The target is flavodoxin from Lachnospiraceae.

Target sequence: MLDYKIMYVSHTGNTQRLAVCIYQSLQQLGNGDIEEINCNTEPGKSPLLYVGFCVEKGDCPIEVQELLKKVHNSQIALFGTCGFGQSQEYYDRIVENVKQWIPKDNSCLGAFLCMGKMPMQVRKRYEVMEENPEQREKAQMLIRNFDKALLHPDDADIQNAVAFAREAWEKAESCTDM

Starting minibinder: GPSPEELREQFKDFAPTDAEIVFDKALQELYDLEEQGGEEAERQIKQKEMVFLVAFDAYQAAKAREAEAAGQ

This is the structural model for those sequences.
């Protein structure tokens, strides 16, 4: 039986990068595994699951939703990346949506979200919007967010994700001692 | 689909985070439809563009309401 398992969905590589860095850090603490989620993935039997996702349509991807529904009697730490928004309020709202997929016999140890780069098609759409004088100011705000997100996840994001994962590990160990 | 006026009414009392979810969802759906292509996708693109723009307006209005409440 593994001490933990890291499971994730990543479409642009942002979330995969976090997952790999978390895995590398946690290998010093316990015996674990890392796996990319698909529609047939089973959660396994580890007492601690780190579930990673890219924010998709205001939620986690369908593969993550289906995986979470199958998790029981486990401790779960959520992590992920989001292309829009930087406010903790927005991230908290996304996490609320994702938690709705988790059966109540589990404990959620917390969540960590950071910015992640978006596909260039998004910027192209904003640039078309910018050509309309009535939309220009809005488009420019959206382009600034896109350009800022291009730099993410950065080294600070990775350090924060790893710190979050180690905190979740410590919380899970405290519960198993009880 | 719903008209712009119907969407504005639906979104009028949204918190910023409610509106952010809607426009982010609409934006990602537009991205998916553009990759899919075809006449049905083009029809859906027009509707989703409307949802995106109205939701972004609602987001900005909600942020303005929060700013006024906090600053006044």
């Amino acid at each position: 039986m593994l001490d933990y398992k890291i499971m994730y969905v990543s479409h642009t590589g942002n979330t995969q990068r976090l997952a790999v860095c978390i895995y590398q850090s946690l290998q010093q603490l316990g015996n674990g595994d890392i796996e990319e989620i698909n529609c047939n993935t089973e959660p396994g039997k580890s007492p601690l699951l780190y579930v990673g996702f890219c924010v998709e349509k205001g939620d986690c991807p369908i593969e993550v939703q289906e995986l979470l529904k199958k998790v029981h009697n486990s401790q779960i730490a959520l992590f992920g990346t989001c292309g829009f928004g930087q406010s903790q309020e927005y991230y908290d709202r996304i996490v609320e949506n994702v938690k709705q997929w988790i059966p109540k016999d589990n404990s959620c140890l917390g969540a960590f979200l950071c910015m992640g780069k978006m596909p260039m098609q998004v910027r192209k759409r904003y640039e078309v919007m910018e050509e309309n004088p009535e939309q220009r100011e809005k488009a420019q705000m959206l382009i600034r967010n896109f350009d800022k997100a291009l730099l993410h996840p950065d080294d600070a994001d990775i350090q924060n994700a790893v710190a979050f994962a180690r905190e979740a590990w410590e919380k899970a160990e405290s519960c198993t001692d009880m | 689909g719903p008209s712009p006026e119907e969407l504005r009414e639906q979104f009028k009392d949204f918190a910023p985070t409610d509106a952010e979810i809607v426009f982010d969802k609409a934006l990602q759906e537009l991205y998916d439809l553009e990759e899919q292509g075809g006449e049905e996708a083009e029809r859906q693109i027009k509707q989703k563009e409307m949802v995106f723009l109205v939701a972004f307006d609602a987001y900005q209005a909600a942020k303005a309401r929060e700013a006024e409440a906090a600053g006044q």

Nothing here was measured in a lab: every structure and every outcome is a computed prediction.

## Phe56 to Met

Q: In the binder's third helix, Phe56 rests against the target's Lys138 and Leu142. How does mutating phenylalanine 56 to methionine alter recognition?

A: Predicted recognition is essentially unchanged, so the starting design remains the template. Methionine keeps both partners and adds the target's Met141, suggesting that a flexible hydrophobic chain can replace the ring.

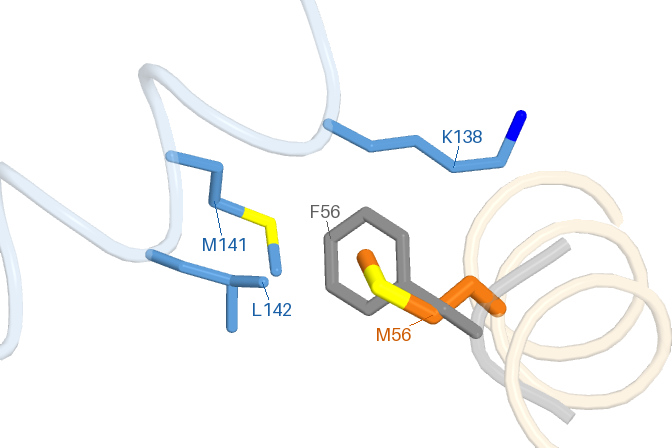
Phenylalanine 56 (gray) to methionine (orange), with target Lys138, Met141 and Leu142 in blue. The close-ups each come from a single predicted structure, whose polar contacts are dashed; the description keeps to bonds found in a majority of the models.

## Phe56 to Tyr

Q: Phenylalanine 56 to tyrosine adds a hydroxyl to that same ring. Is this mutant worth synthesizing for tighter binding?

A: No, it is predicted to bind worse. The binder cannot be placed reliably on the target, so no contacts are available to explain why.

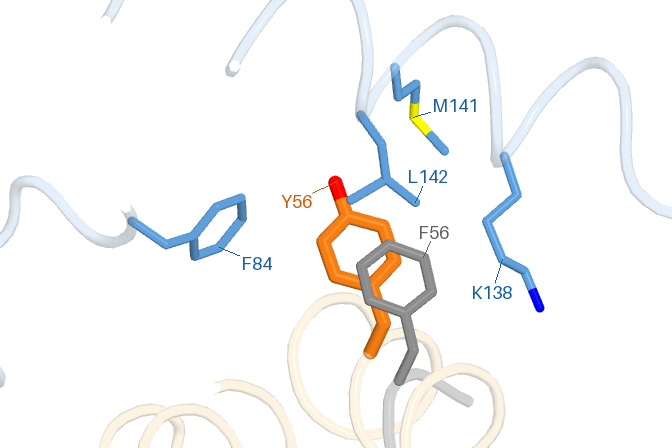
Phenylalanine 56 to tyrosine, with target Phe84, Lys138, Met141 and Leu142.

## Tyr31 to Leu

Q: In the binder's second helix, Tyr31 touches the target's Pro119 and Gln121. Tighter or looser binding after tyrosine 31 to leucine?

A: Much tighter in the prediction, and this mutant becomes the template. Leucine meets the target's Gln121 and Val122, and binder Leu27 also reaches Val122. The smaller hydrophobic side chain probably lets the helix settle against this patch.

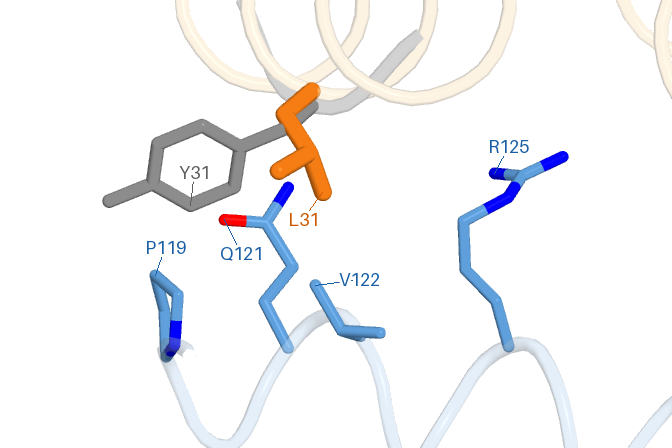
Tyrosine 31 to leucine, with target Pro119, Gln121 and Val122.

## Phe56 to Gln

Q: Binder Phe56 still lies against the target's Lys138 and Leu142. What does phenylalanine 56 to glutamine do to recognition?

A: Predicted recognition worsens. Glutamine keeps only Leu142. Since methionine is tolerated while tyrosine and glutamine are not, this site seems to dislike polar groups.

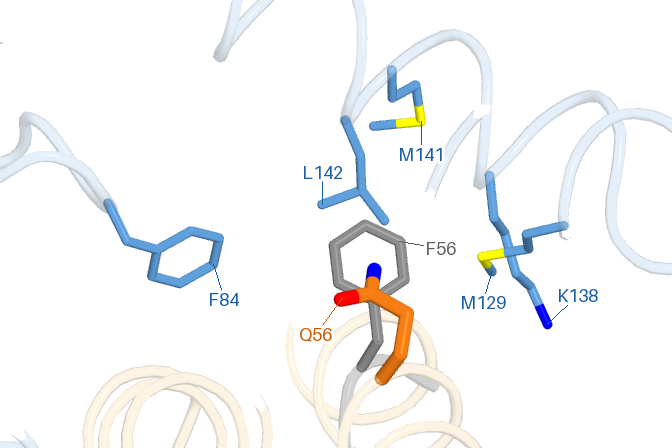
Phenylalanine 56 to glutamine, with target Lys138, Met141 and Leu142.

## Glu20 to Tyr

Q: Glu20, in the binder's second helix, sits against the target's Phe84 and Tyr90. Is glutamate 20 to tyrosine worth making?

A: No, weaker binding is expected. Tyrosine touches the same rings, while binder Phe23 trades target Phe84 for Leu142 and binder Leu27 leaves target Val122. The bulky ring may fit awkwardly, though the contacts do not settle this.

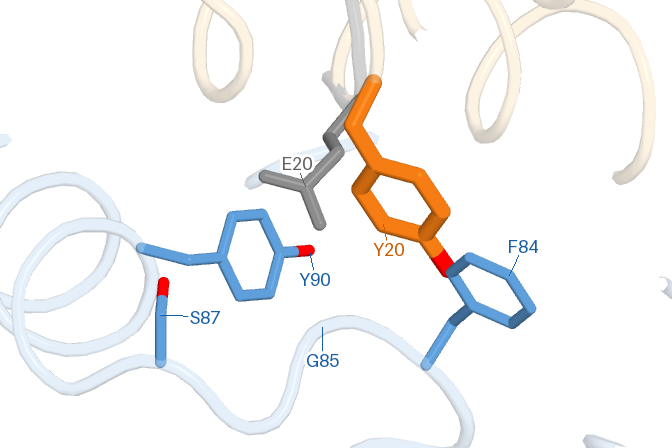
Glutamate 20 to tyrosine, with target Phe84 and Tyr90.

## Leu30 to Tyr

Q: Leu30, in the binder's second helix, leans on the target's Arg125. Tighter or looser after leucine 30 to tyrosine?

A: Neither, really, as modelled. Tyrosine adds a hydrogen bond to Arg125, but binder Glu34 loses its salt bridge to that arginine, so gain and loss may cancel.

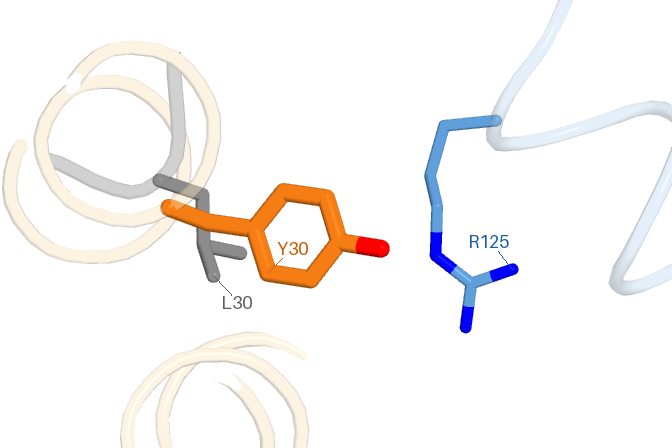
Leucine 30 to tyrosine, with target Arg125.

## Leu27 to Val

Q: Midway along the binder's second helix, Leu27 contacts the target's Val122. How does leucine 27 to valine affect recognition?

A: Predicted recognition worsens sharply. Valine only grazes the target's Tyr126. It is probably too short to fill leucine's space, and branching close to the backbone suits a helix less well.

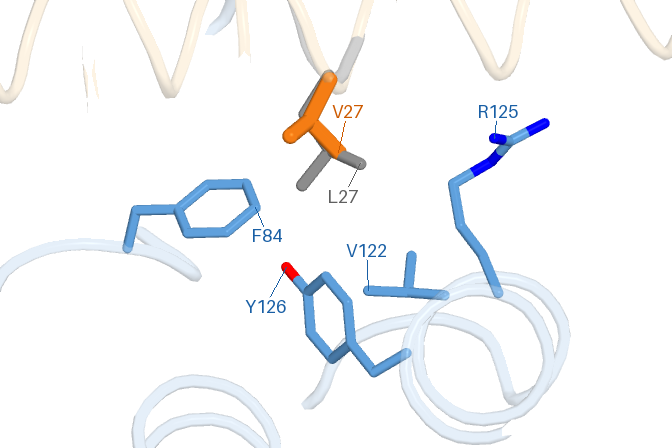
Leucine 27 to valine, with target Val122, Arg125 and Tyr126.

## Leu53 to Phe

Q: Leu53, in the binder's third helix, touches the target's Met129. Does leucine 53 to phenylalanine merit synthesis?

A: Probably not; computed binding looks unchanged. The ring reaches the target's Met129, Gln135 and Lys138, but binder Leu27 and Leu30 lose contacts, perhaps offsetting the gain.

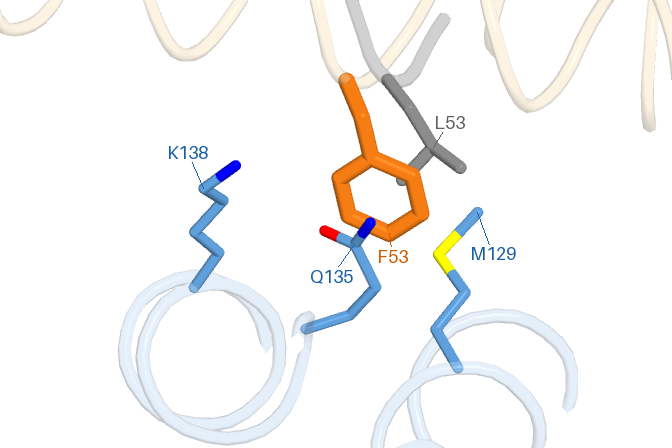
Leucine 53 to phenylalanine, with target Met129, Gln135 and Lys138.

## Glu34 to Asp

Q: Glu34, in the binder's second helix, forms a hydrogen bond with target Gln121 and a salt bridge with target Arg125. Tighter or looser after glutamate 34 to aspartate?

A: Neither, by prediction. The shorter acid loses the hydrogen bond but keeps the salt bridge, which may be enough here.

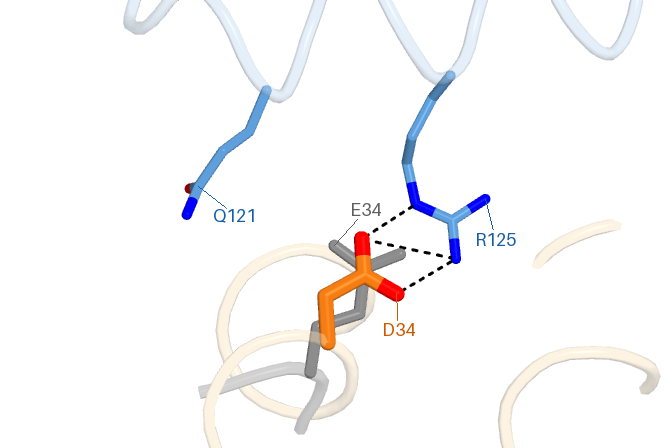
Glutamate 34 to aspartate, with target Gln121 and Arg125.

## Leu27 to Lys

Q: Leucine 27 to lysine puts a positive charge where the binder meets the target's Val122. How does recognition respond?

A: It is predicted to be far worse. The binder docks differently, with lysine against target Met120 and forming a salt bridge with target Glu127. The original hydrophobic site probably cannot accommodate a charge.

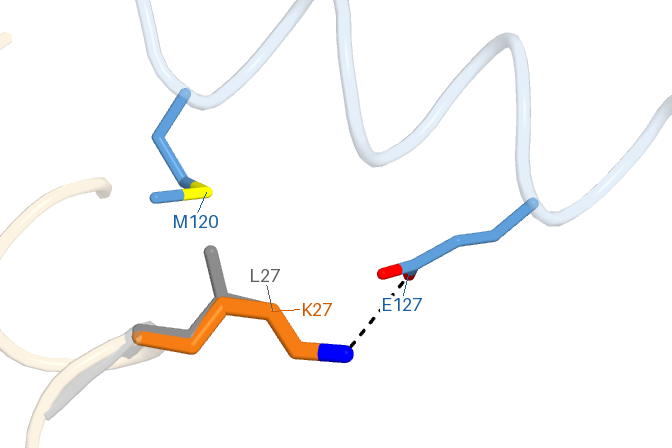
Leucine 27 to lysine, with the old binder laid onto the new pose beside target Met120 and Glu127.

## Leu30 to Pro

Q: The template retains Leu30 against the target's Arg125. Is leucine 30 to proline worth synthesizing?

A: No, predicted binding is much weaker. Proline hardly reaches Arg125. It also lacks the backbone amide hydrogen needed for helical hydrogen bonding, so it likely destabilizes this part of the helix.

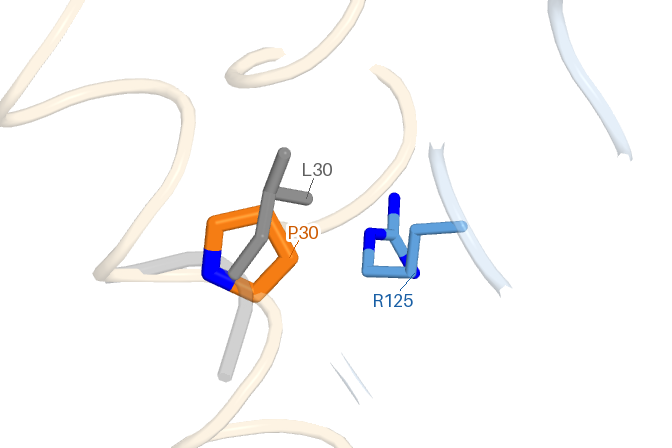
Leucine 30 to proline, with target Arg125.

## Gln28 to Glu

Q: Gln28, in the binder's second helix, touches the target's Glu56 and Lys57 and hydrogen-bonds to the latter's backbone. Tighter or looser after glutamine 28 to glutamate?

A: Modelled binding is about the same. Glutamate preserves these interactions, and the like charge of nearby Glu56 apparently costs little.

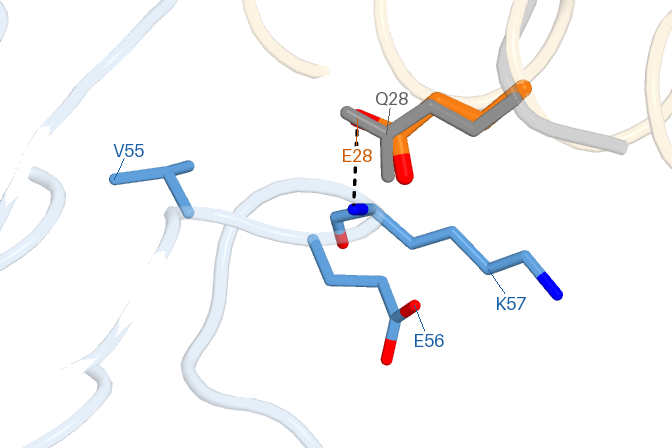
Glutamine 28 to glutamate, with target Val55, Glu56 and Lys57.

## Glu49 to Gln

Q: From the binder's third helix, Glu49 makes a salt bridge with the target's Arg125. How does glutamate 49 to glutamine alter recognition?

A: Predicted recognition holds steady. Glutamine hydrogen-bonds to Arg125, suggesting that a neutral polar partner suffices here.

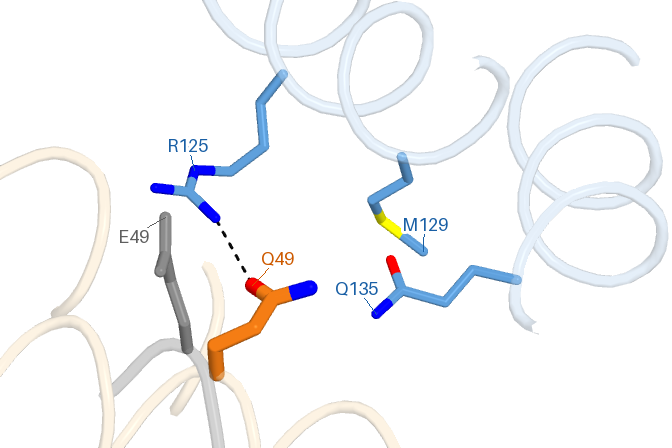
Glutamate 49 to glutamine, with target Arg125, Met129 and Gln135.

## Glu20 to Leu

Q: Binder Glu20 still faces the target's Phe84 and Tyr90. Is glutamate 20 to leucine worth making?

A: Yes, likely: predicted binding improves, and this becomes the template. Leucine touches both rings, while binder Ile21 gains target Tyr90 and Ile94, and binder Phe23 gains target Leu142. Similar shifts accompany tyrosine here, so the likelier advantage is leucine itself, uncharged and compact against an aromatic surface.

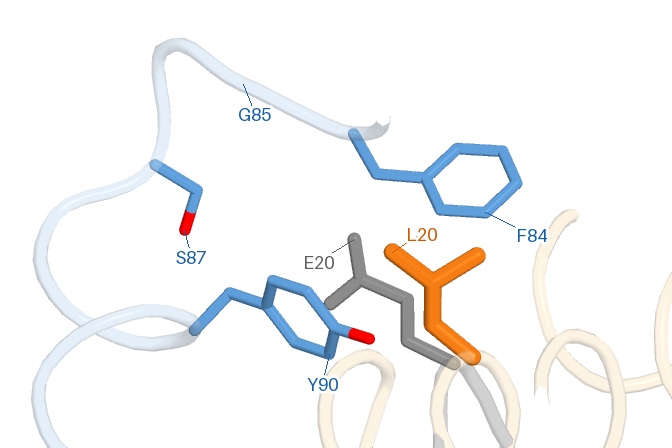
Glutamate 20 to leucine, with target Phe84 and Tyr90.

## Leu30 to Ile

Q: Leucine 30 to isoleucine moves the branch in the binder side chain lying along target Arg125. Tighter or looser?

A: Neither, in the prediction. Isoleucine keeps that contact. With tyrosine also tolerated, side-chain shape seems to matter less here than an intact helix.

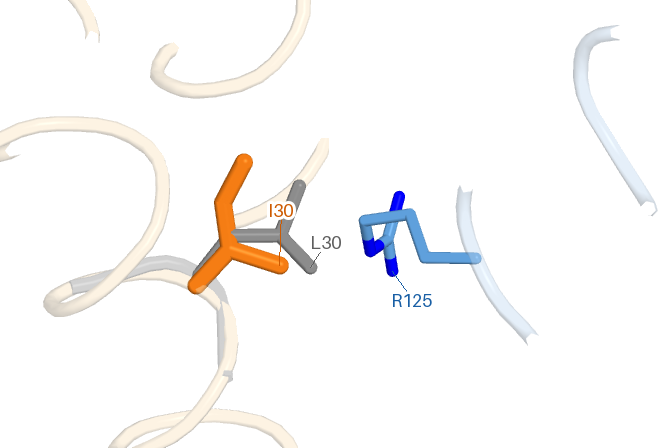
Leucine 30 to isoleucine, with target Arg125.

## Leu31 to Tyr

Q: Binder Leu31 contacts the target's Gln121 and Val122. How does leucine 31 to tyrosine, restoring the starting residue, alter recognition?

A: Predicted recognition worsens, so leucine stays. Tyrosine touches only Gln121, and binder Leu27 loses target Tyr126, again suggesting that the ring hinders close packing.

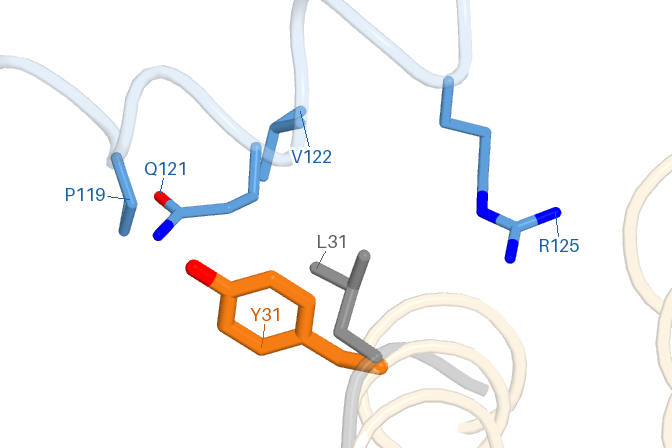
Leucine 31 to tyrosine, with target Pro119, Gln121 and Val122.

## Gln60 to Leu

Q: Gln60, in the binder's third helix, only brushes the target's Lys138 and Met141. Tighter or looser after glutamine 60 to leucine?

A: Tighter, as computed, making this the template. Leucine settles against both residues, and binder Phe23 gains target Tyr126. A hydrophobic side chain probably suits the methionine and the lysine's hydrocarbon stem better than an amide does.

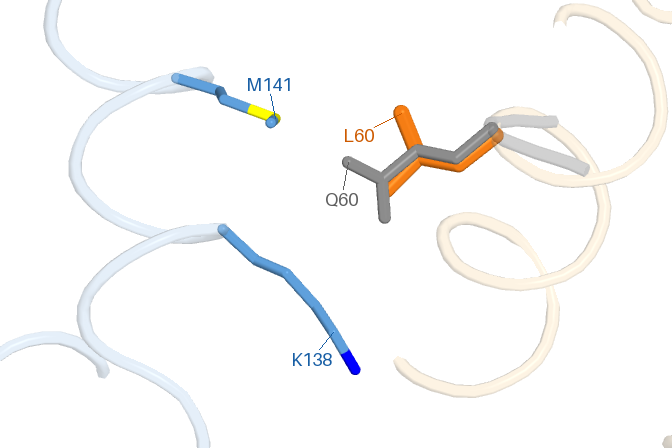
Glutamine 60 to leucine, with target Lys138 and Met141.

## What the predictions favor

The best design combines tyrosine 31 to leucine, glutamate 20 to leucine and glutamine 60 to leucine, and is predicted to bind far better than the start.

Final minibinder: GPSPEELREQFKDFAPTDALIVFDKALQELLDLEEQGGEEAERQIKQKEMVFLVAFDAYLAAKAREAEAAGQ

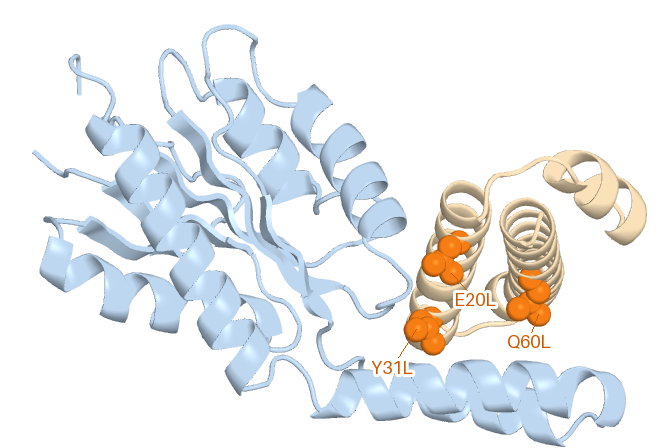
The final complex, with the target pale blue, the binder pale orange and the side chains that differ from the start as orange spheres.

The predictions favor a hydrophobic stripe along the binder's second helix: leucine at 20 against target Phe84 and Tyr90, and leucines at 27 and 31 against the target helix bearing Gln121, Val122 and Tyr126. Binder Ile21 and Phe23 complete the stripe, though neither is tested by mutation. On the third helix, they favor phenylalanine or methionine at 56 and leucine at 60, covering target Lys138, Met141 and Leu142.

Around these patches, the binder's acids meet positive charges on the target: Asp18 pairs with Arg93, Asp32 with Lys57, Glu34 and Glu49 with Arg125, and Asp57 with Lys138. Conservative mutations at binder positions 28, 34 and 49 make little predicted difference, as do larger rings at 30 and 53.

In the binder, the predictions argue against tyrosine at 20 or 31 and polar groups at 56, and most strongly against a shortened or positively charged side chain at 27 and proline at 30.